# Editing a nanobody against a Bifidobacterium thiamine-binding protein

The starting design is a nanobody (VHH) that sits mainly on the loops of a thiamine-binding protein domain-containing protein from Bifidobacterium. All structures and outcomes here are computed, and none has been tested experimentally.

Target: MNESKQINRNAVRQEVPTDPETGKPYINTVAAVAIAPSGVGAELSEYVSQAVAVIRDSGLPNETNAMFTNIEGDLDDVLRVVRDATMKLAEQGYRTGVTLKLDIRPGFSGQLTEKSKLVDELLAE

Starting nanobody: QLQLVESGGGLVQAGGSMRLSCAASRNTIHSAIGWHRQAPGKQRELVAKIIGRYVYYADSVKGRFTISRDNTKNTVYLQMNSLKVEDTAVYYCAAEEGSGEWEYWGQGTQVTVSS

In silico complex, binder last:
């Protein structure tokens, strides 16, 4: 049976899976993060790329646009990656600004790609 | 555009075991995959769900069913042990990929547990 259903992007809750070894719940988190030093002038893009590289090397799903790098994963992992990216600049002594928005949907998945995947499927028909 | 195909259903005696397979047409590691069942005259219910390595089980199957995945085969499994007559149902594999709803469904496979 393959029944078409109305997609509800605002579903209230989902059943939350846990790690079978530890019992830790999976708390799906999408973060939009911008990390930049202050006072570096024309070299801003070089320093921003260092922080973005930490995110890209994290193994978490991510994508970078003009304003933000978005990442998705368990809440603890997302925050650890943001911390590590921040540390890349801060340990060098730079005043570092971090803008972070979190969208937490426990038990969900695939939030970064959801809209583009739907569009891709419609265009492939 | 995700296709799911269940297999492994059939007839089994109470107390027995059975493994269902859900083959996906592409990688689903970042998706939620759920096994659902619908017994005659009852509403469809989620029995197990997997996201990555994290798993969920309905209370009625905890300790008896195990969901797992083999990412090299794009396949999710439901190992069902200590089967009971009340486990008799059509079992469906479904995927949720961010919408909050189970968007993609397989055709279903019948599991019948005889006393």
């Amino acid at each position: 049976m393959n029944e078409s259903k109305q997609i509800n992007r605002n579903a209230v809750r989902q059943e939350v899976p846990t790690d079978p070894e530890t019992g830790k719940p999976y708390i799906n988190t999408v973060a939009a993060v911008a990390i930049a030093p202050s006072g570096v002038g024309a070299e801003l893009s070089e320093y921003v790329s260092q922080a973005v590289a930490v995110i890209r090397d994290s193994g978490l799903p991510n994508e970078t646009n003009a304003m933000f790098t978005n990442i998705e994963g368990d809440l603890d992992d997302v925050l650890r990656v943001v911390r590590d990216a921040t540390m890349k600049l801060a340990e060098q002594g730079y005043r570092t600004g971090v803008t972070l928005k979190l969208d937490i949907r426990p038990g969900f998945s695939g939030q970064l790609t959801e809209k583009s995947k739907l569009v891709d499927e419609l265009l492939a028909e | 555009q995700l296709q799911l195909v269940e297999s492994g259903g059939g007839l089994v005696q109470a107390g027995g075991s059975m493994r269902l397979s859900c083959a996906a047409s592409r990688n689903t590691i970042h998706s939620a995959i759920g096994w659902h069942r619908q017994a005659p005259g009852k509403q469809r219910e989620l029995v197990a769900k997997i996201i990555g390595r994290y798993v969920y089980y309905a209370d009625s199957v905890k300790g008896r069913f195990t969901i797992s995945r083999d990412n090299t085969k794009n396949t999710v499994y439901l190992q069902m042990n200590s089967l009971k007559v009340e486990d008799t149902a059509v079992y469906y594999c479904a995927a949720e990929e961010g919408s909050g709803e189970w968007e993609y469904w397989g055709q279903g496979t019948q599991v019948t547990v005889s006393s």

Numbering is sequential along each chain, without an antibody scheme. The nanobody's CDR2 lies along the target loop from E15 to Y26. CDR1 meets target P61 and S109, while CDR3 reaches target S109, Q111 and the N-terminal stretch. Each round edits the reference, meaning the best nanobody so far.

## Round 1: A32R/Y54N/S99N/G100R

This variant is predicted to associate far less readily than the start, and has no reliable pose. Y54N removes a ring that rests against target P17, T18, D19, P25 and Y26. That loss is plausibly costly, but the arginines replacing tiny residues could also crowd the interface.

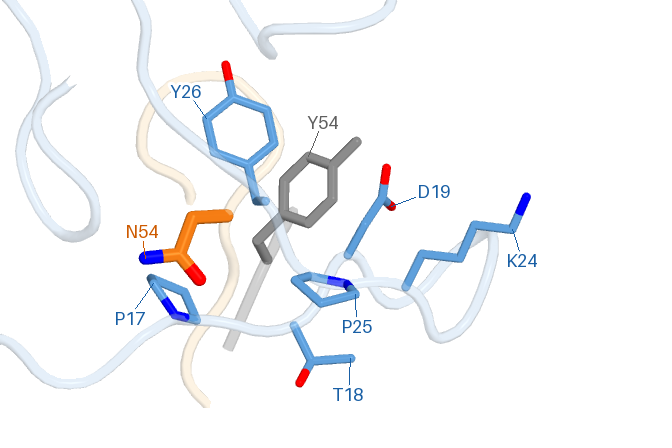
Y54N beside target P17, D19 and Y26, with the old side chain gray, the new one orange and target residues blue. Throughout, dashed lines are the polar contacts of just the one model drawn; the text follows the consensus of the predictions, so the two can differ.

## Round 2: H30N

H30N leaves predicted binding essentially unchanged, so the start remains the reference. Histidine leans on target P61, whereas the smaller asparagine only grazes it, suggesting that this packing contributes little here.

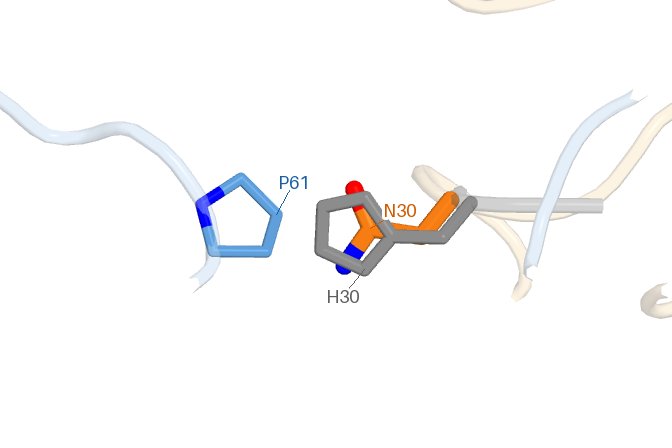
H30N beside target P61.

## Round 3: S31I

The S31I variant's predicted affinity rises, making it the new reference. Serine and isoleucine both merely brush target S109, so the contacts do not explain the gain.

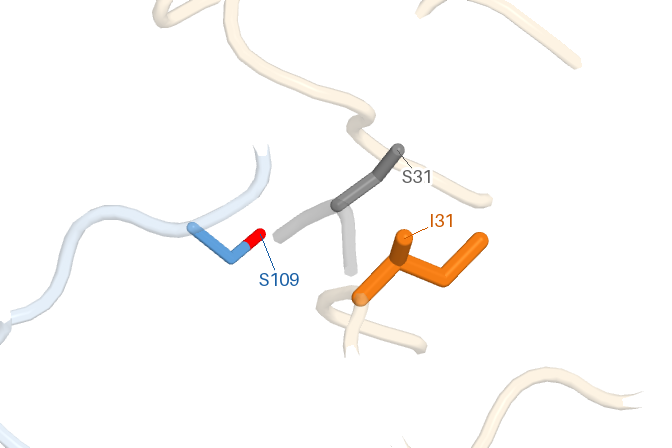
S31I beside target S109.

## Round 4: A32N

With A32N, the modelled interaction strengthens, and the edit is kept. Asparagine retains alanine's main-chain hydrogen bond to target S109 and adds a bond to the backbone of target G107. A short amide seems well suited to this loop's exposed peptide groups. Nanobody K49 also gains packing against target E15.

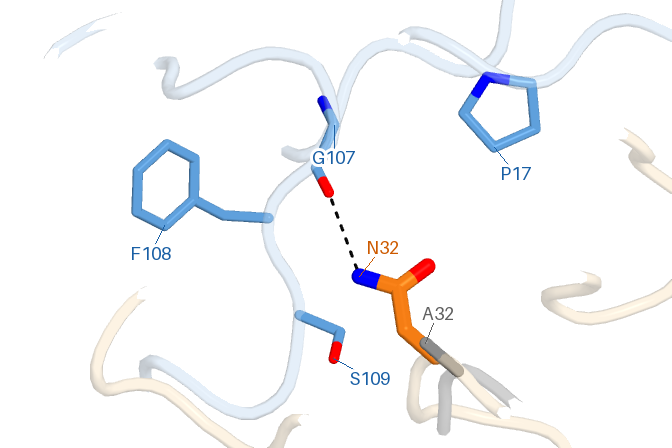
A32N beside target G107, F108 and S109.

## Round 5: N32M/R53W/V55L/E97T

Predicted binding moves sharply downward, with no dependable pose. The edits remove the amide that bonds to target G107 and the charges that pair R53 with target D19 and E97 with target K117. V55L also enlarges a residue resting on target P20. Losing polar partners may explain the drop, though no edit is isolated.

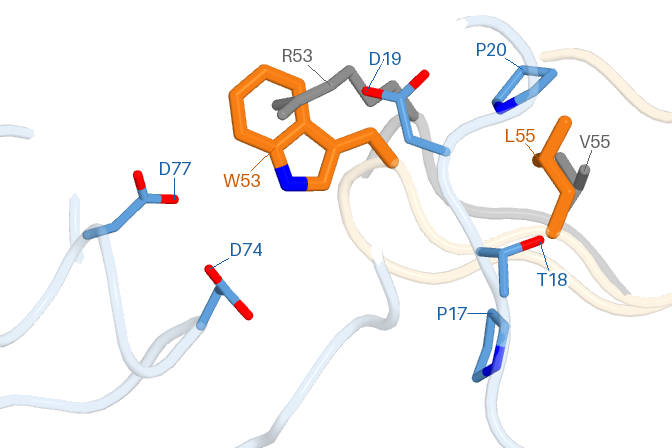
R53W/V55L overlaid on the earlier pose, near target T18, D19 and P20.

## Round 6: I51V

The I51V variant is expected to associate about as readily as the reference, which keeps isoleucine. The shorter valine holds onto target Y26 but loses target P17. Backbone groups of target G59 and S109 also lose hydrogen bonds, apparently at little cost.

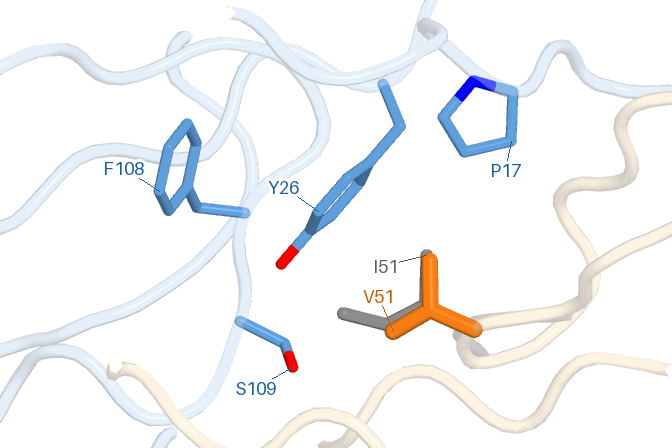
I51V beside target P17 and Y26.

## Round 7: I29E/I31S/N32A/V55T

These edits weaken predicted binding. They undo both retained changes, which probably contributes, and N32's bond to target G107 disappears. T55 keeps the main-chain bond to target T18 but loses valine's nonpolar contact with target P20. Nanobody position 29 has no lasting contact either way.

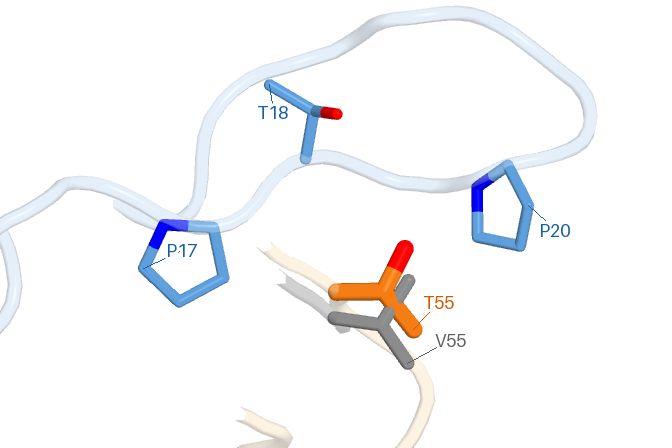
V55T beside target T18 and P20.

## Round 8: I31T/I51V/Y56L/G98N

This variant's computed affinity sinks below the reference's. G98 bonds through its backbone to target S109 and Q111, while asparagine only skims nearby residues, so glycine may permit a closer approach. L56 still meets target E15 and P17, T31 still brushes target S109, and V51 again loses P17. Nanobody K49 also lets go of target E15, leaving several possible causes.

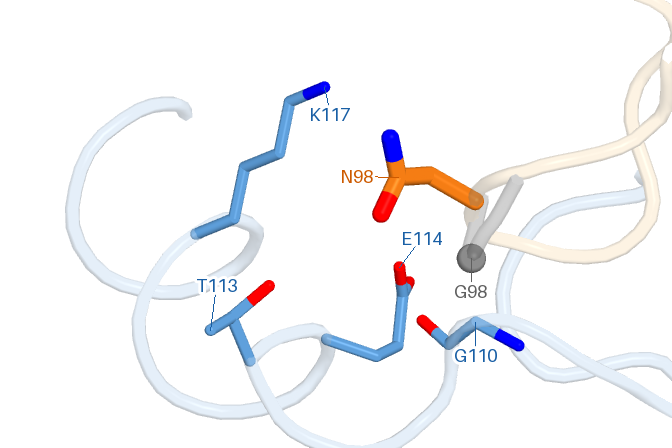
G98N near target G110, T113, E114 and K117, with the old binder overlaid on the new pose.

## Round 9: I31T/V55E/E96M/S99H

In this variant the predicted interaction strengthens, and all four edits enter the reference. M96 trades glutamate's side-chain hydrogen bonds to target S109 for packing against target Q14 and F108, where a flexible, nonpolar chain should suit the aromatic ring. H99 packs against and hydrogen-bonds to target E114, which serine hardly reaches.

T31 and E55 keep their predecessors' contacts. Elsewhere, nanobody H30 gains target L60, and N32 adds a bond to the backbone of target F108 and packing on target S109. The CDR3 edits look influential, but the gain belongs to the set.

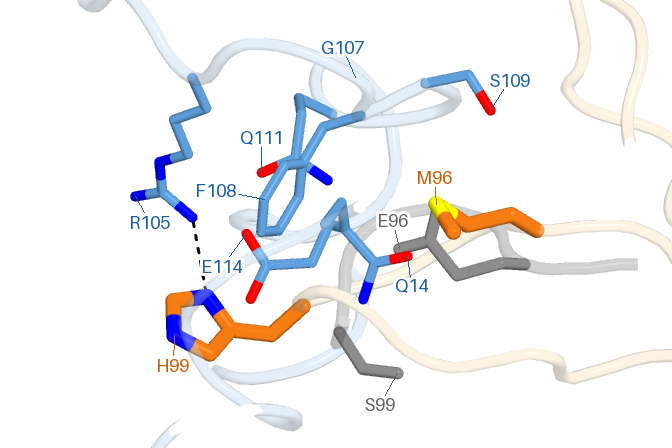
E96M/S99H among target Q14, F108, S109 and E114.

## Round 10: Y54K/H99Q/W102V/E103Y

Modelled binding falls steeply, and no trustworthy pose emerges. The edits replace Y54's broadly packed ring, the histidine on target E114, and E103's charge, which pairs with target K117. W102 has no stable contact to lose. As in round 1, replacing Y54 accompanies a large drop, but other edits come with it.

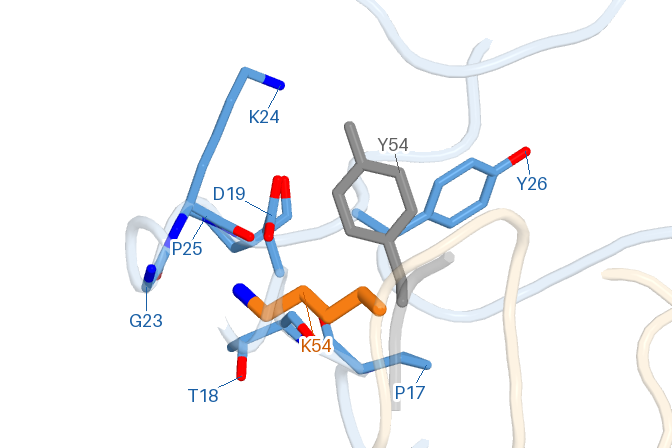
Y54K overlaid on the earlier pose, near target P17, D19, P25 and Y26.

## Round 11: M96H

The M96H variant is predicted to associate less readily. Histidine keeps methionine's contacts with target Q14, F108 and S109, but nanobody H30 loses target L60 and N32 loses its bond to target F108. The rigid ring may shift how CDR1 sits.

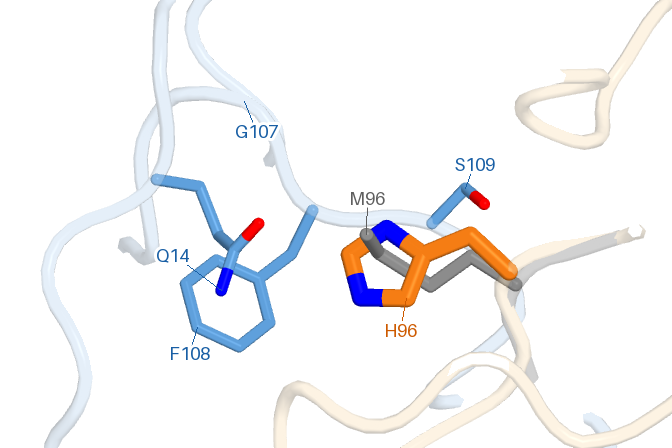
M96H beside target Q14, F108 and S109.

## Round 12: N32Y

N32Y greatly weakens predicted binding. Tyrosine spreads over target P17, G107, F108 and S109 but gives up asparagine's side-chain hydrogen bonds. Nanobody H30, I51 and M96 each lose packing, which suggests that the ring is too bulky for this spot.

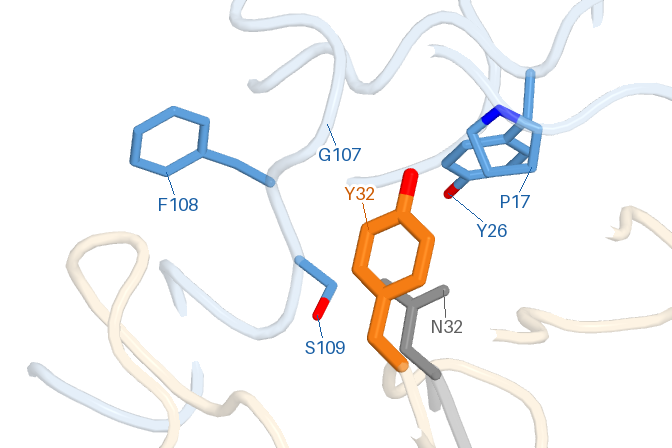
N32Y among target P17, G107, F108 and S109.

## Round 13: I51L

The I51L variant's expected affinity sinks far below the reference's. Leucine keeps target Y26 but swaps target P17 for S109, and CDR1 loses contacts with target L60 and F108. Valine also loses P17 and is tolerated, so the likelier problem is shape: leucine branches farther from the backbone.

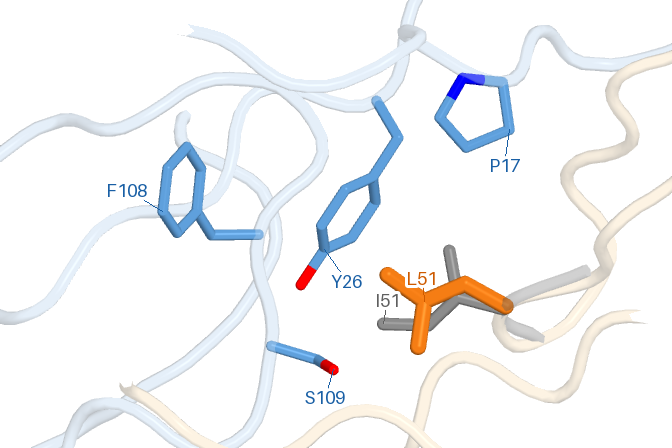
I51L beside target P17, Y26 and S109.

## Round 14: Y104Q

With Y104Q, the modelled interaction is roughly preserved, and the reference stands. Tyrosine only grazes target K117 and glutamine makes no lasting contact, as befits a peripheral position. Nanobody E101 picks up target N8, while N32 loses some contact with target F108 and S109.

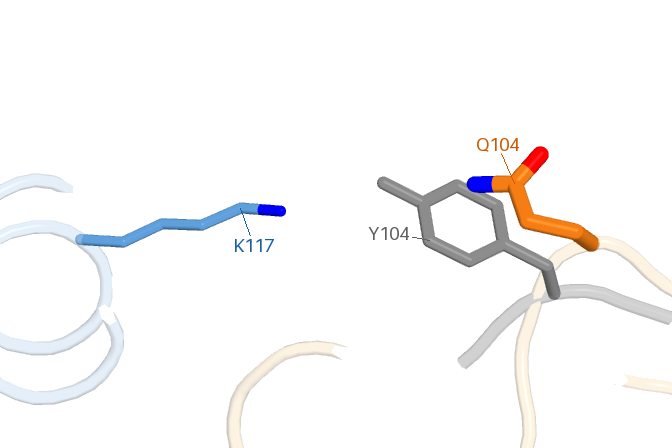
Y104Q near target K117.

## Round 15: I51M

After I51M, predicted binding drops sharply, leaving no reliable pose. Methionine is hydrophobic too, but longer and unbranched. The site beside target P17 and Y26 therefore seems to favor the compact, beta-branched shape shared by isoleucine and valine.

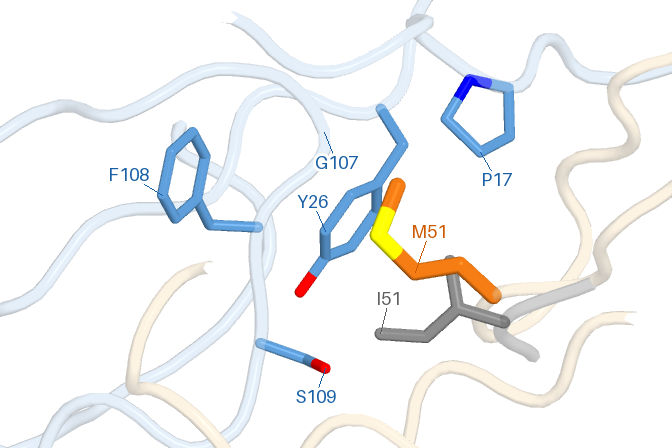
I51M overlaid on the earlier pose, near target P17 and Y26.

## Round 16: N32A

The N32A variant is predicted to associate about as readily as the reference, which retains asparagine. Alanine loses the side-chain bonds to target G107, F108 and S109, keeping only its main-chain bond to S109. The contacts do not explain why this matters less than in round 4, though the round 9 edits may compensate.

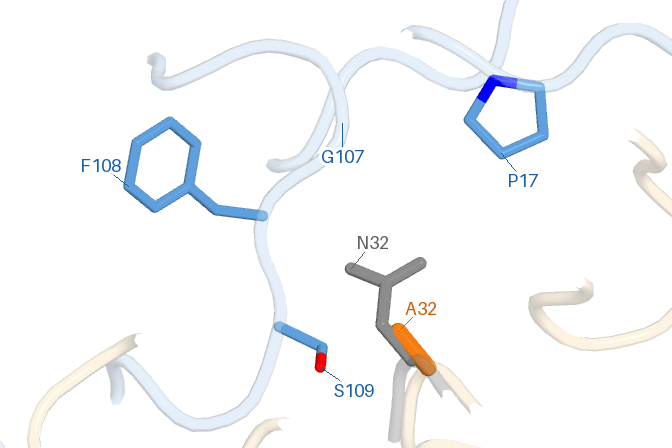
N32A beside target G107, F108 and S109.

## Round 17: M96N

M96N weakens computed binding. The main-chain bond to target S109 survives, but packing against target Q14 and F108 disappears, as does nanobody N32's bond to F108. Asparagine is probably too short and polar to cover that surface.

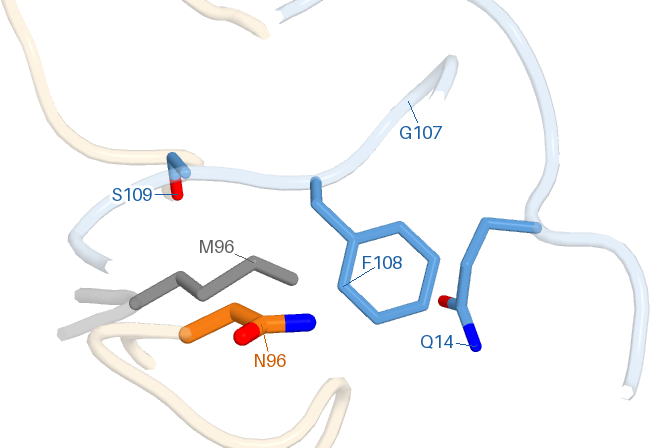
M96N beside target Q14, F108 and S109.

## Round 18: I51V/E55N/M96H/G100W

This variant's predicted affinity falls far below the reference's, with no credible pose. Individually, I51V is neutral in an earlier background and M96H is unfavorable. E55N alters a residue lying on target P20, and G100W adds a large ring where glycine's backbone bonds to target Q14. Crowding there could deepen the loss.

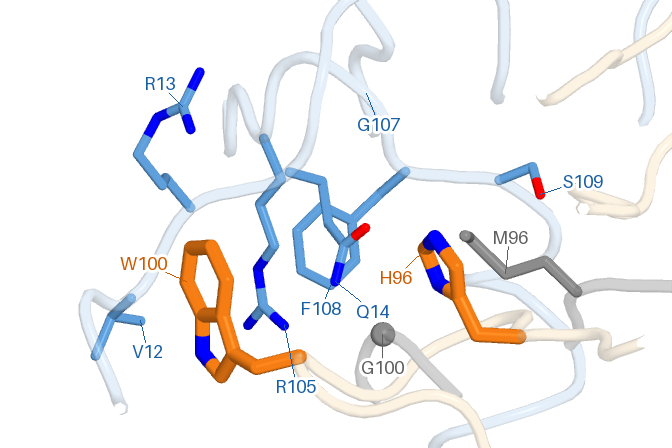
G100W/M96H near target R13, Q14 and F108.

## Round 19: N32L/E55T/M96E/W102D

In this variant the modelled interaction weakens. L32 rests on target F108 and S109 but cannot form side-chain hydrogen bonds. T55 loses target P20, E96 keeps target F108 but loses Q14, and nanobody position 102 still makes no steady contact. Bonds from nanobody K49 to target G107 and from G100 to target Q14 also go, and new contacts with target V16 and G110 apparently do not compensate.

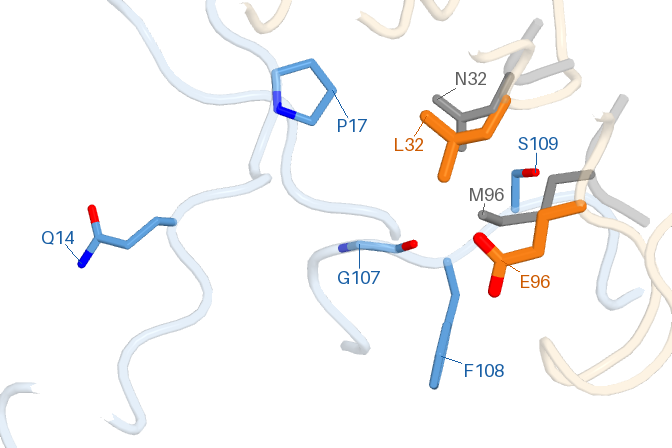
N32L/M96E among target Q14, F108 and S109.

## The final design

The best design is the round 9 variant, S31T/A32N/V55E/E96M/S99H relative to the start. It is predicted to bind far better than the start, with moderate confidence in its interface.

Final nanobody: QLQLVESGGGLVQAGGSMRLSCAASRNTIHTNIGWHRQAPGKQRELVAKIIGRYEYYADSVKGRFTISRDNTKNTVYLQMNSLKVEDTAVYYCAAMEGHGEWEYWGQGTQVTVSS

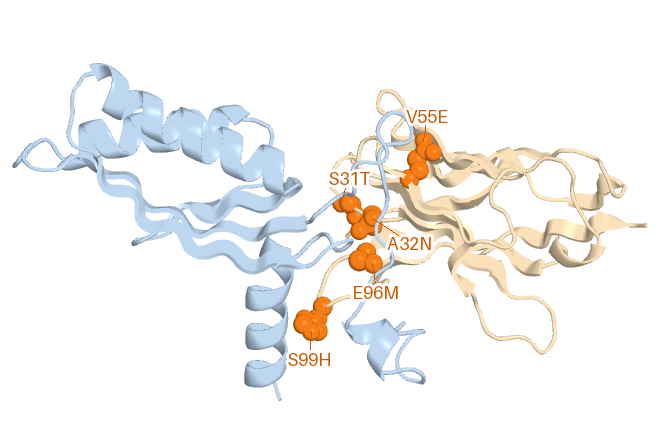
The final complex, with the target pale blue, the binder pale orange and side chains that differ from the start as orange spheres.

## What this target wants from a binder

Along the target's E15 to Y26 loop, the predictions favor a compact, beta-branched residue at nanobody position 51, either isoleucine or valine. The best design surrounds it with aromatic Y54 and Y56, K49 bonding to the target backbone, R53 pairing with target D19, and a main-chain bond from position 55 to target T18. None of those neighbors is tested alone.

Around target G107 to S109, the predictions favor a small residue at nanobody position 32, with asparagine matching or beating alanine, and flexible, nonpolar methionine at 96. Nanobody H99 and E103 supply polar partners for target E114 and K117, though their separate worth is unknown.

The clearest things to avoid in the nanobody are leucine or methionine at 51, tyrosine at 32, and histidine or asparagine at 96. Replacing Y54 or enlarging G98 or G100 also looks risky, on the weaker evidence of combined edits.